Sequence changes in a minibinder against adenylyl cyclase-associated protein 1

Target, adenylyl cyclase-associated protein 1: MNNVVYMFNCVNSTVVVKGKLNSVFMDSCKKSSVVFDSLVSSVEFVNCQSVQMQVLGKVPTISIDKTDGCQMYLSPESLDVEIVSSKSSEMNVLVPKGNGDYAEYPIPEQFKTTVAKSGLSTTVIESKG

Starting binder: SDPDADYLRIRAYKNDDGELVINIFADEGAAEEEEEYEFEEGEDHLELELEVTDDDGSVEEIDLEIDLNSGNVRVDLPGSNLTIEIDLSALLAQ

Predicted structure:
């Protein structure tokens, strides 16, 4: 009932999951892709390189850790997804335009932190690093 | 992680000798009941029916079909209404 798909050390592989899942994990995968419908919880990427995902239904959370190169094709049902990234680079979110096309948005990788009376203040830097 | 969750782990890569390794595990940590398959030299098609016993003693069926000629792998868990299709054609071409 609580099904989890855990891809580990997959290379040049495309995985398509049909059916209901709780979660999907990609751990130490390279040049690999996962396609799924809806998830109860999350899809997570850890220690991956040049990976892709496509959600066809709804996914609540996308977690990206220690991953370089992650293309995330969203569905209209997943526009409220929360994406959390840590120690990762070259992450792009592809948002459907409603006519079959996608708009591509990079997740920021550069930040400016300053000291303030209440602690730290951090903002995103629009210019490339 | 959910201790009652049914896990399906998939590994697909080429080892240091250039050999294709496909490992499919059902159920985390069940040492006696885990199945791990590496293709023998010369095999290009494999069909298996596996059974995995859950914590409460229930049994789930897993149907596995691997075809190295096409690079297709299909895993069916009919009790969970779950189908997984894996395309390894790019891996095999490398």
């Amino acid at each position: 009932m609580n099904n989890v798909v855990y891809m580990f050390n997959c290379v040049n592989s495309t995985v398509v999951v049909k059916g209901k899942l709780n979660s999907v994990f990609m751990d130490s995968c390279k040049k690999s892709s996962v396609v799924f419908d809806s998830l109860v919880s999350s899809v997570e990427f850890v220690n991956c390189q040049s990976v892709q995902m496509q959600v066809l239904g709804k996914v609540p959370t996308i977690s990206i850790d220690k991953t370089d190169g992650c293309q995330m094709y969203l569905s209209p049902e997943s526009l409220d997804v929360e994406i959390v990234s840590s120690k990762s680079s070259e992450m792009n979110v592809l948002v459907p335009k409603g006519n079959g096309d996608y708009a591509e948005y990079p997740i920021p990788e550069q930040f400016k932190t300053t000291v303030a009376k209440s602690g730290l203040s951090t903002t995103v830097i629009e210019s490339k690093g | 992680s959910d201790p009652d969750a049914d896990y399906l782990r998939i590994r697909a890569y080429k080892n240091d000798d250039g050999e294709l390794v496909i490992n499919i595990f059902a159920d985390e940590g069940a040492a006696e009941e885990e199945e791990e398959y590496e293709f023998e030299e010369g095999e290009d098609h494999l069909e298996l029916e596996l059974e995995v016993t859950d914590d409460d003693g229930s049994v789930e069926e897993i149907d596995l079909e691997i075809d190295l000629n096409s690079g297709n792998v299909r895993v069916d868990l009919p009790g969970s209404n779950l189908t997984i299709e894996i395309d390894l054609s790019a891996l095999l071409a490398q």

All structures and outcomes here are computational predictions, not measurements.

Mutant 1. The affinity conferred by D6->S + D87->N + L88->E is predicted to fall far below that of the starting binder, which remains the working design. Binder D6, in strand 1, makes backbone hydrogen bonds with target N2 and V4, and D87, in strand 6, does so with target T14. Loop residue L88 only grazes target N12 and S13. The mutant has no reliable modelled placement, so the loss cannot be traced to one substitution.

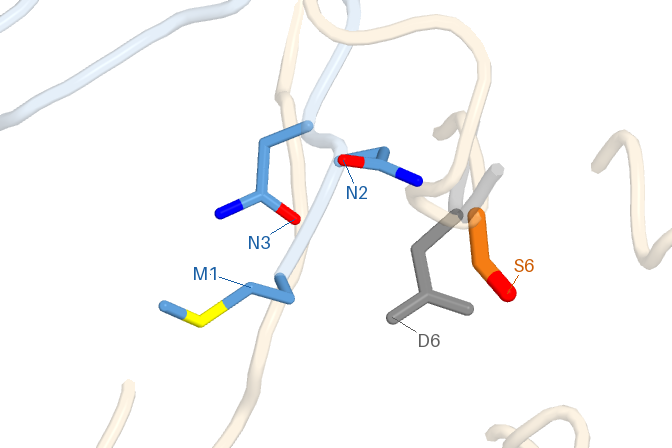
D6->S laid onto the earlier design's pose near target M1, N2 and N3, with the old side chain gray, the new one orange and target residues blue. Only one of the repeated predictions is pictured each time, with dashes for its possible hydrogen bonds; the discussion ignores those that don't recur across predictions.

Mutant 2. The V52->N + N72->K + T83->I variant is set against the working design, and its predicted binding is superior. Binder positions 52 and 72, in strands 3 and 5, make no consistent target contact before or after. Position 83 keeps its backbone hydrogen bond with target K18. Isoleucine, branched like threonine, suits a strand, but the contacts do not explain the gain. All three substitutions are carried forward.

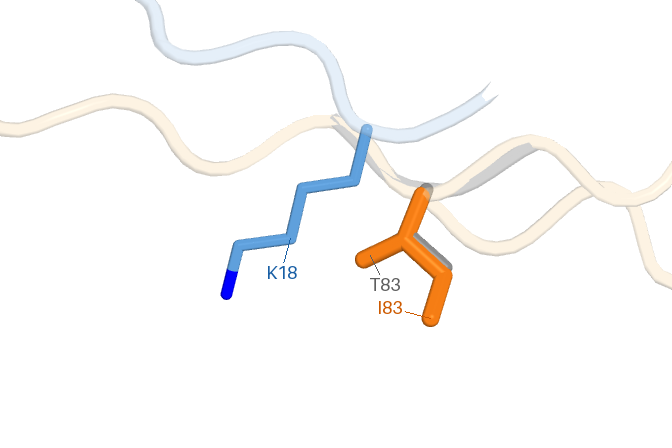
T83->I beside target K18.

Mutant 3. Following Y13->T + L91->W, the complex shows impaired predicted binding. Binder Y13 lightly touches target N9 and V11, whereas threonine makes no lasting contact. In the helix, W91 retains leucine's packing on target V11 and N12 and its backbone bond to N12. The binder shifts, however: its L46 and E47 reach target C10 and F8 respectively, while D6 and Y7 lose their hold on target N2 and V4. Tryptophan's bulk may drive the movement, though it is not tested alone.

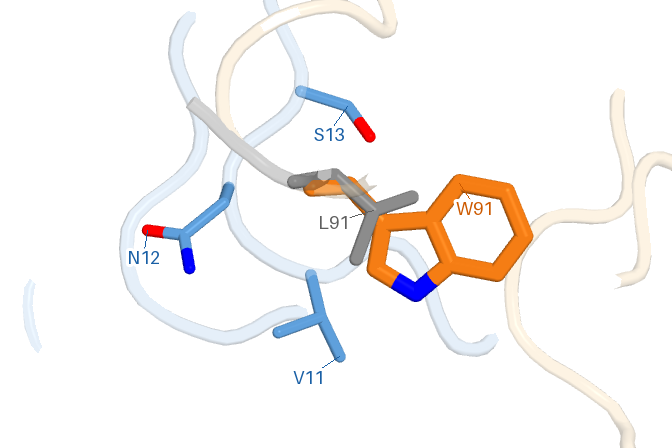
L91->W with target V11, N12 and S13.

Mutant 4. As a variant of the working design, R11->N + E60->F + E85->L is predicted to bind about equally well, and it is not adopted. Binder N11 still rests on target F8 and adds a hydrogen bond to its backbone, while binder R9 also comes to lie against F8. Position 60 loses a faint contact with target M1. Binder L85 keeps the backbone bond to target V16 but gives up glutamate's salt bridge with K18. That charge pair appears dispensable, unless the gains at F8 offset its loss.

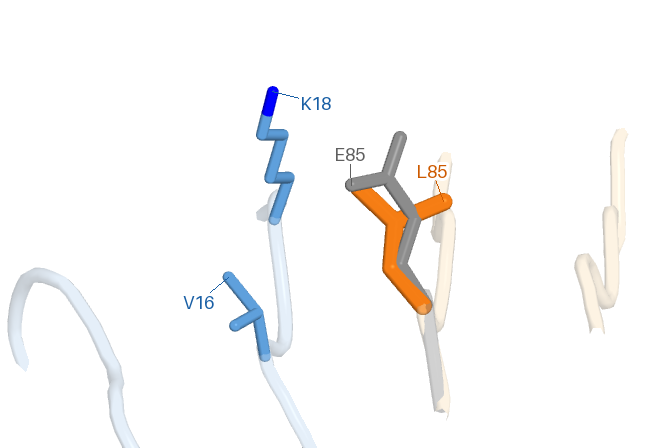
E85->L with target V16 and K18.

Mutant 5. What A12->G + D54->E produces is much weaker predicted binding, with no dependable arrangement of the complex. Binder A12, in strand 1, makes a backbone hydrogen bond with target V11, while D54, in strand 3, only brushes target M1. Glycine could form the same bond, but its flexibility may loosen the strand that presents it. A contribution from E54 cannot be excluded.

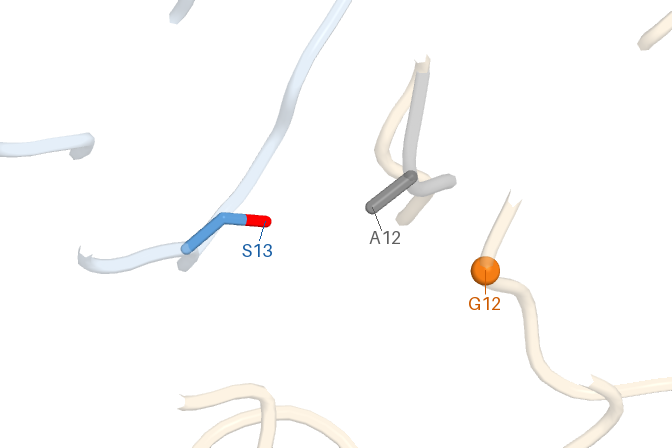
A12->G near target S13.

Mutant 6. The affinity conferred by D6->S + L88->S is predicted to trail that of the working design by a wide margin, and the binder finds no convincing position. Binder D6 had been lying against target M1 as well as pairing with N2 and V4. The same two positions change in mutant 1, so D87->N is not needed for such a collapse. Since L88 hardly meets the target, it may matter as hydrophobic support for the binder's own fold, but serine at position 6 is also a suspect.

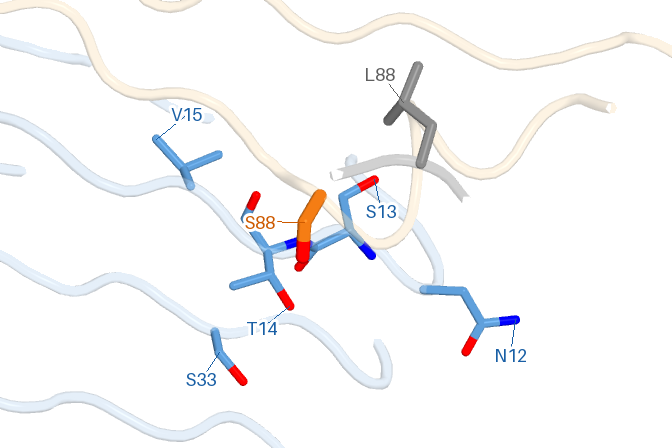
L88->S laid onto the earlier design's pose, near target N12, S13, T14, V15 and S33.

Mutant 7. Set against the working design, I83->E + L88->N + Q94->N is far inferior in predicted binding. Beforehand, binder I83 pairs through its backbone with target K18, and the terminal Q94 hydrogen-bonds to target N12. Glutamate beside a lysine might seem attractive, but no trustworthy complex emerges to show a salt bridge. Another polar replacement of L88 accompanies a large loss, this time with D6 intact, which strengthens the case for leucine without isolating it.

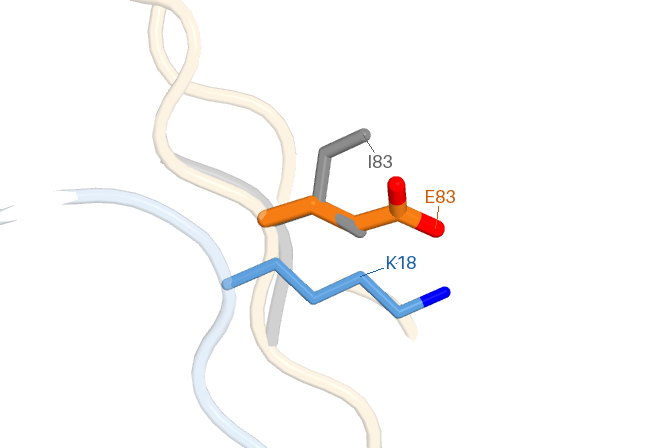
I83->E beside target K18.

Mutant 8. Following E60->K + L82->R + A90->S, predicted binding is severely impaired and the binder's placement becomes uncertain. Binder L82, in strand 6, nestles against target N3, G19 and L21. Arginine would bring a long, charged side chain into this partly hydrophobic site, close to target K18 and K20, making it a plausible cause. The mutant also adds a hydroxyl where binder A90 rests on target N12 and reverses a charge near target M1, so the blame may be shared.

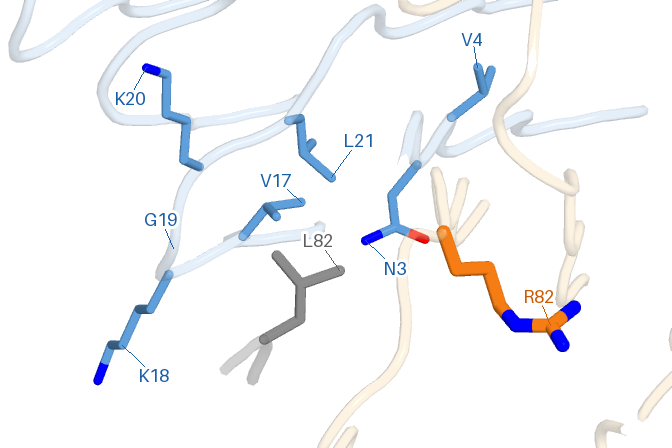
L82->R laid onto the earlier design's pose, among target N3, V17, K18, G19, K20 and L21.

Mutant 9. As a variant of the working design, L82->F + I83->L is a weaker predicted binder. Binder F82 keeps target N3 and L21, loses G19 and reaches V5 and V17. Binder L83 preserves the backbone bond with target K18 and now also leans on that residue. The added contact does not pay off, perhaps because the ring fits less well than an aliphatic chain, or because leucine favors a strand less than isoleucine does.

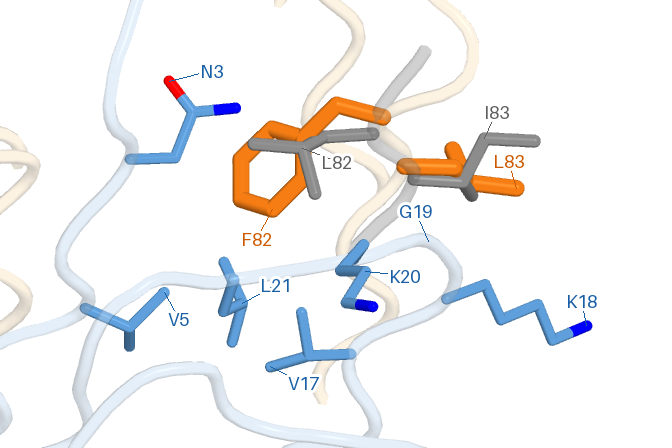
L82->F + I83->L with target N3, V5, V17, K18, G19 and L21.

Mutant 10. What L8->I + Y13->N produces is tighter predicted binding, and both substitutions enter the working design. Binder I8 retains the backbone bonds to target V4 and Y6 and adds contact with N3. Where tyrosine made only glancing contact, binder N13 hydrogen-bonds to both the backbone and side chain of target N9 and rests on V11. Elsewhere, binder L82 gains target V17 and binder R9 slips off target Y6. A strand-favoring residue at 8 and a compact amide facing the polar target loop could each help.

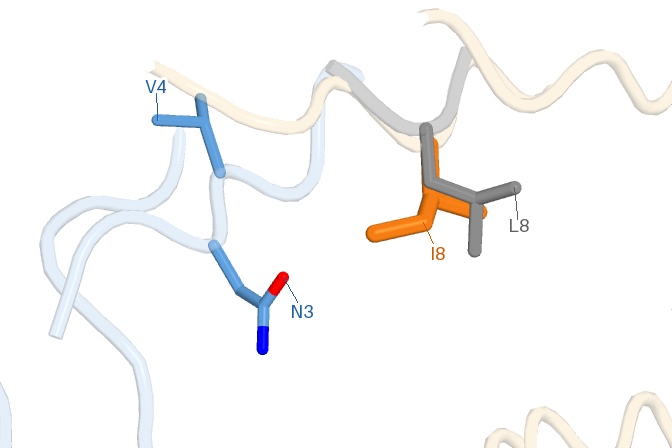
L8->I with target N3 and V4.

Mutant 11. The affinity conferred by Y7->L + A12->I is predicted to roughly equal that of the working design, which stays unchanged. Binder L7 sits on target V4 as tyrosine did, suggesting that a ring is not required. Binder I12 keeps the backbone bond to target V11 and adds packing against C10 and S13. Possibly offsetting this, binder D6 loses its backbone bond to target N2, and binder N13 loses its bond to the side chain of target N9.

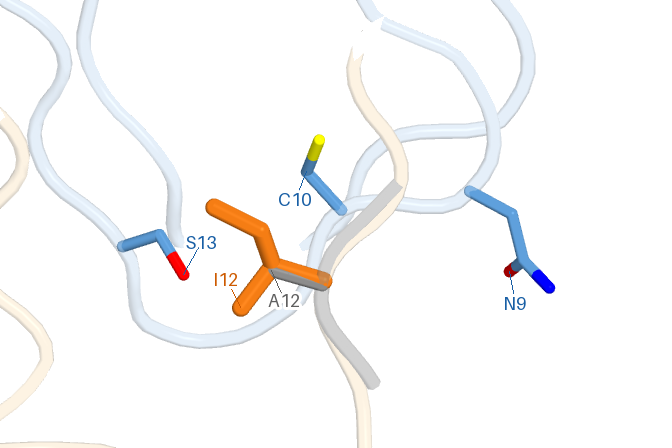
A12->I with target N9, C10 and S13.

Mutant 12. The D4->S + E85->F + D87->Y variant proves far inferior to the working design in predicted binding, with no credible docked structure. Binder D4, in the N-terminal loop, had a hydrogen bond to target N2. Binder E85 and D87 pair with target V16 and T14, and E85 also forms the salt bridge with K18. Mutant 4 tolerates losing that bridge, so two bulky rings along strand 6, or the change at position 4, seem likelier explanations.

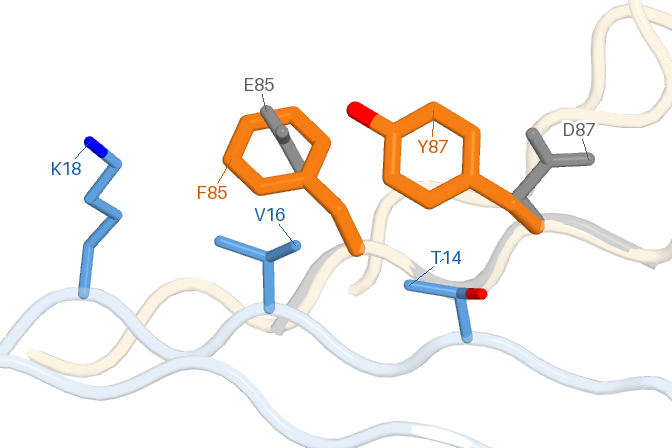
E85->F + D87->Y with target T14, V16 and K18.

Mutant 13. Following R9->K + L91->V, the complex shows greatly impaired predicted binding. Binder K9 sits more closely on target Y6 than arginine did. Binder V91 still touches target N12, but loses leucine's packing on V11 and the backbone bond to N12. Binder N13 also drops its bond to the side chain of target N9, and binder L82 leaves target V17. Valine is shorter and less suited to a helix, so position 91 is the more likely source of the loss.

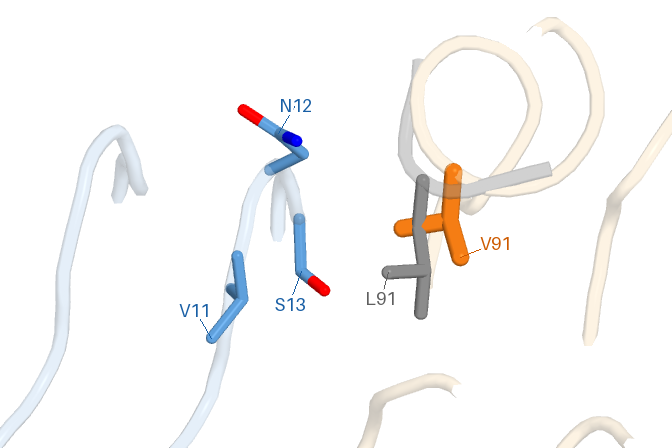
L91->V with target V11, N12 and S13.

Mutant 14. As a variant of the working design, D6->Q + A12->I is a stronger predicted binder, and both substitutions are kept. Binder Q6 preserves the backbone bonds to target N2 and V4, lies against M1 and adds a hydrogen bond to N3. Binder I12 simply maintains the backbone bond to target V11. The gain comes despite binder N13 losing the side chain of target N9 and binder L82 losing target V17. Because A12->I brings no net benefit in mutant 11, glutamine's longer, neutral side chain is the likelier contributor.

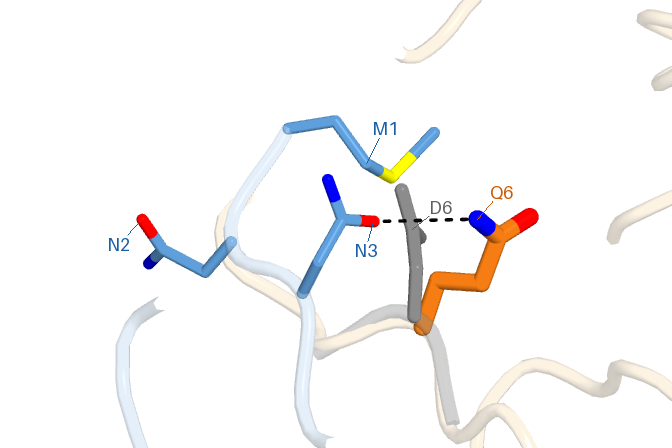
D6->Q with target M1, N2 and N3.

Mutant 15. What H45->R + Q94->S produces is essentially unaltered predicted binding, so the working design stands. Binder position 45, in strand 3, has no regular target contact with either residue. At position 94, glutamine now only skims target N12, and serine does likewise. Both sites appear peripheral.

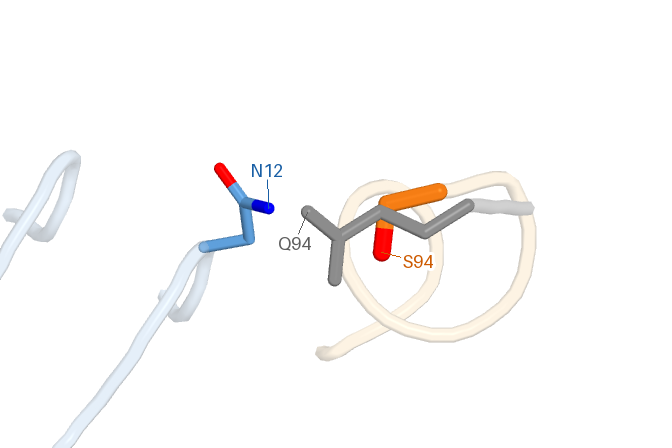
Q94->S near target N12.

Mutant 16. The affinity conferred by L82->I + D87->N is predicted to be about level with that of the working design, and neither substitution is retained. Binder I82 holds target N3 and G19 but no longer reaches L21. Binder N87 keeps the backbone bond to target T14. Position 82 seems to accept another aliphatic residue of the same size, and position 87 does not appear to need its charge.

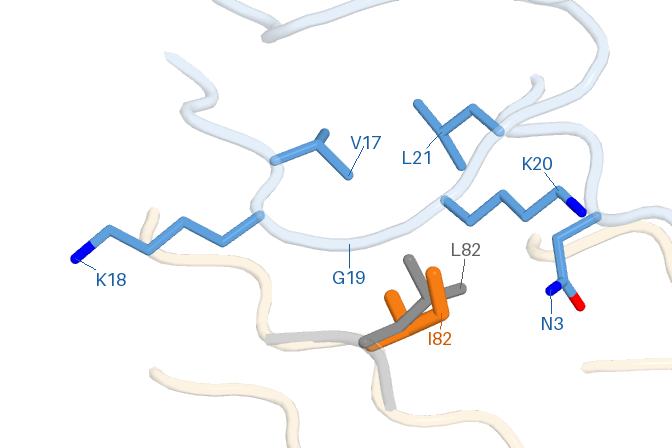
L82->I with target N3, V17, G19 and L21.

Mutant 17. Compared with the working design, R11->G + N23->I is practically indistinguishable in predicted binding and is not adopted. Binder R11 covers target F8 and N9, whereas glycine only grazes F8 and C10. In strand 2, however, I23 reaches target F8, which N23 did not, and binder R9 also settles against it. These neighbors may compensate for the missing arginine by covering the same aromatic ring.

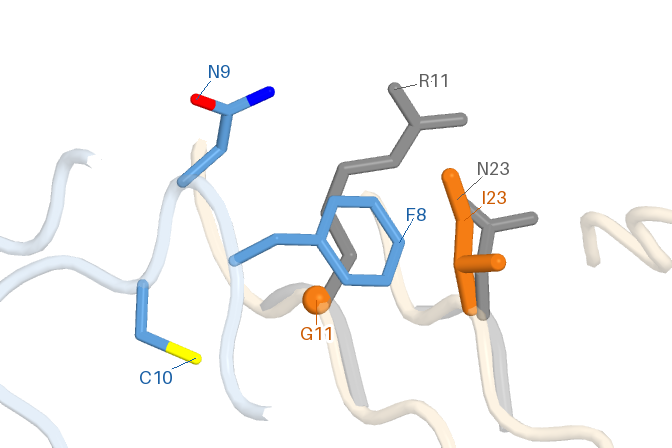
R11->G + N23->I with target F8, N9 and C10.

The best design overall is mutant 14, which carries D6->Q + L8->I + A12->I + Y13->N + V52->N + N72->K + T83->I. It has a confidently modelled interface and is predicted to bind far better than the starting binder.

Final binder: SDPDAQYIRIRINKNDDGELVINIFADEGAAEEEEEYEFEEGEDHLELELENTDDDGSVEEIDLEIDLNSGKVRVDLPGSNLIIEIDLSALLAQ

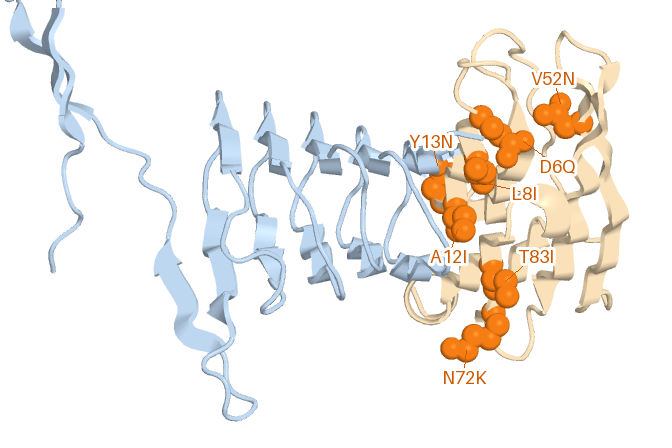
The whole final complex, with the target pale blue, the binder pale orange and side chains that differ from the start as orange spheres.

The predictions favor a binder that pairs two strands with the target's N-terminal segment. Binder positions 6, 8, 10 and 12 make backbone bonds to target N2, V4, Y6, F8 and V11, while 83, 85 and 87 do so to K18, V16 and T14. Strand-favoring isoleucine serves at 8, 10, 12 and 83, and neutral amides at 6 and 13 can hydrogen-bond to target N3 and N9. Medium-sized aliphatic residues suit the packing sites: leucine or isoleucine at 82, the untested I84 and I86 against target V17 and V15, and leucine at 91 against V11 and N12. Binder positions 7 and 11 are more forgiving, at least while target V4 and F8 stay covered, and the charges at 85 and 87 appear optional.

The predictions argue against polar replacements for binder L88, serine at 6, glycine at 12, arginine or phenylalanine at 82, paired aromatics at 85 and 87, and valine or tryptophan at 91. Each of these appears only alongside other substitutions, so its individual cost remains an inference.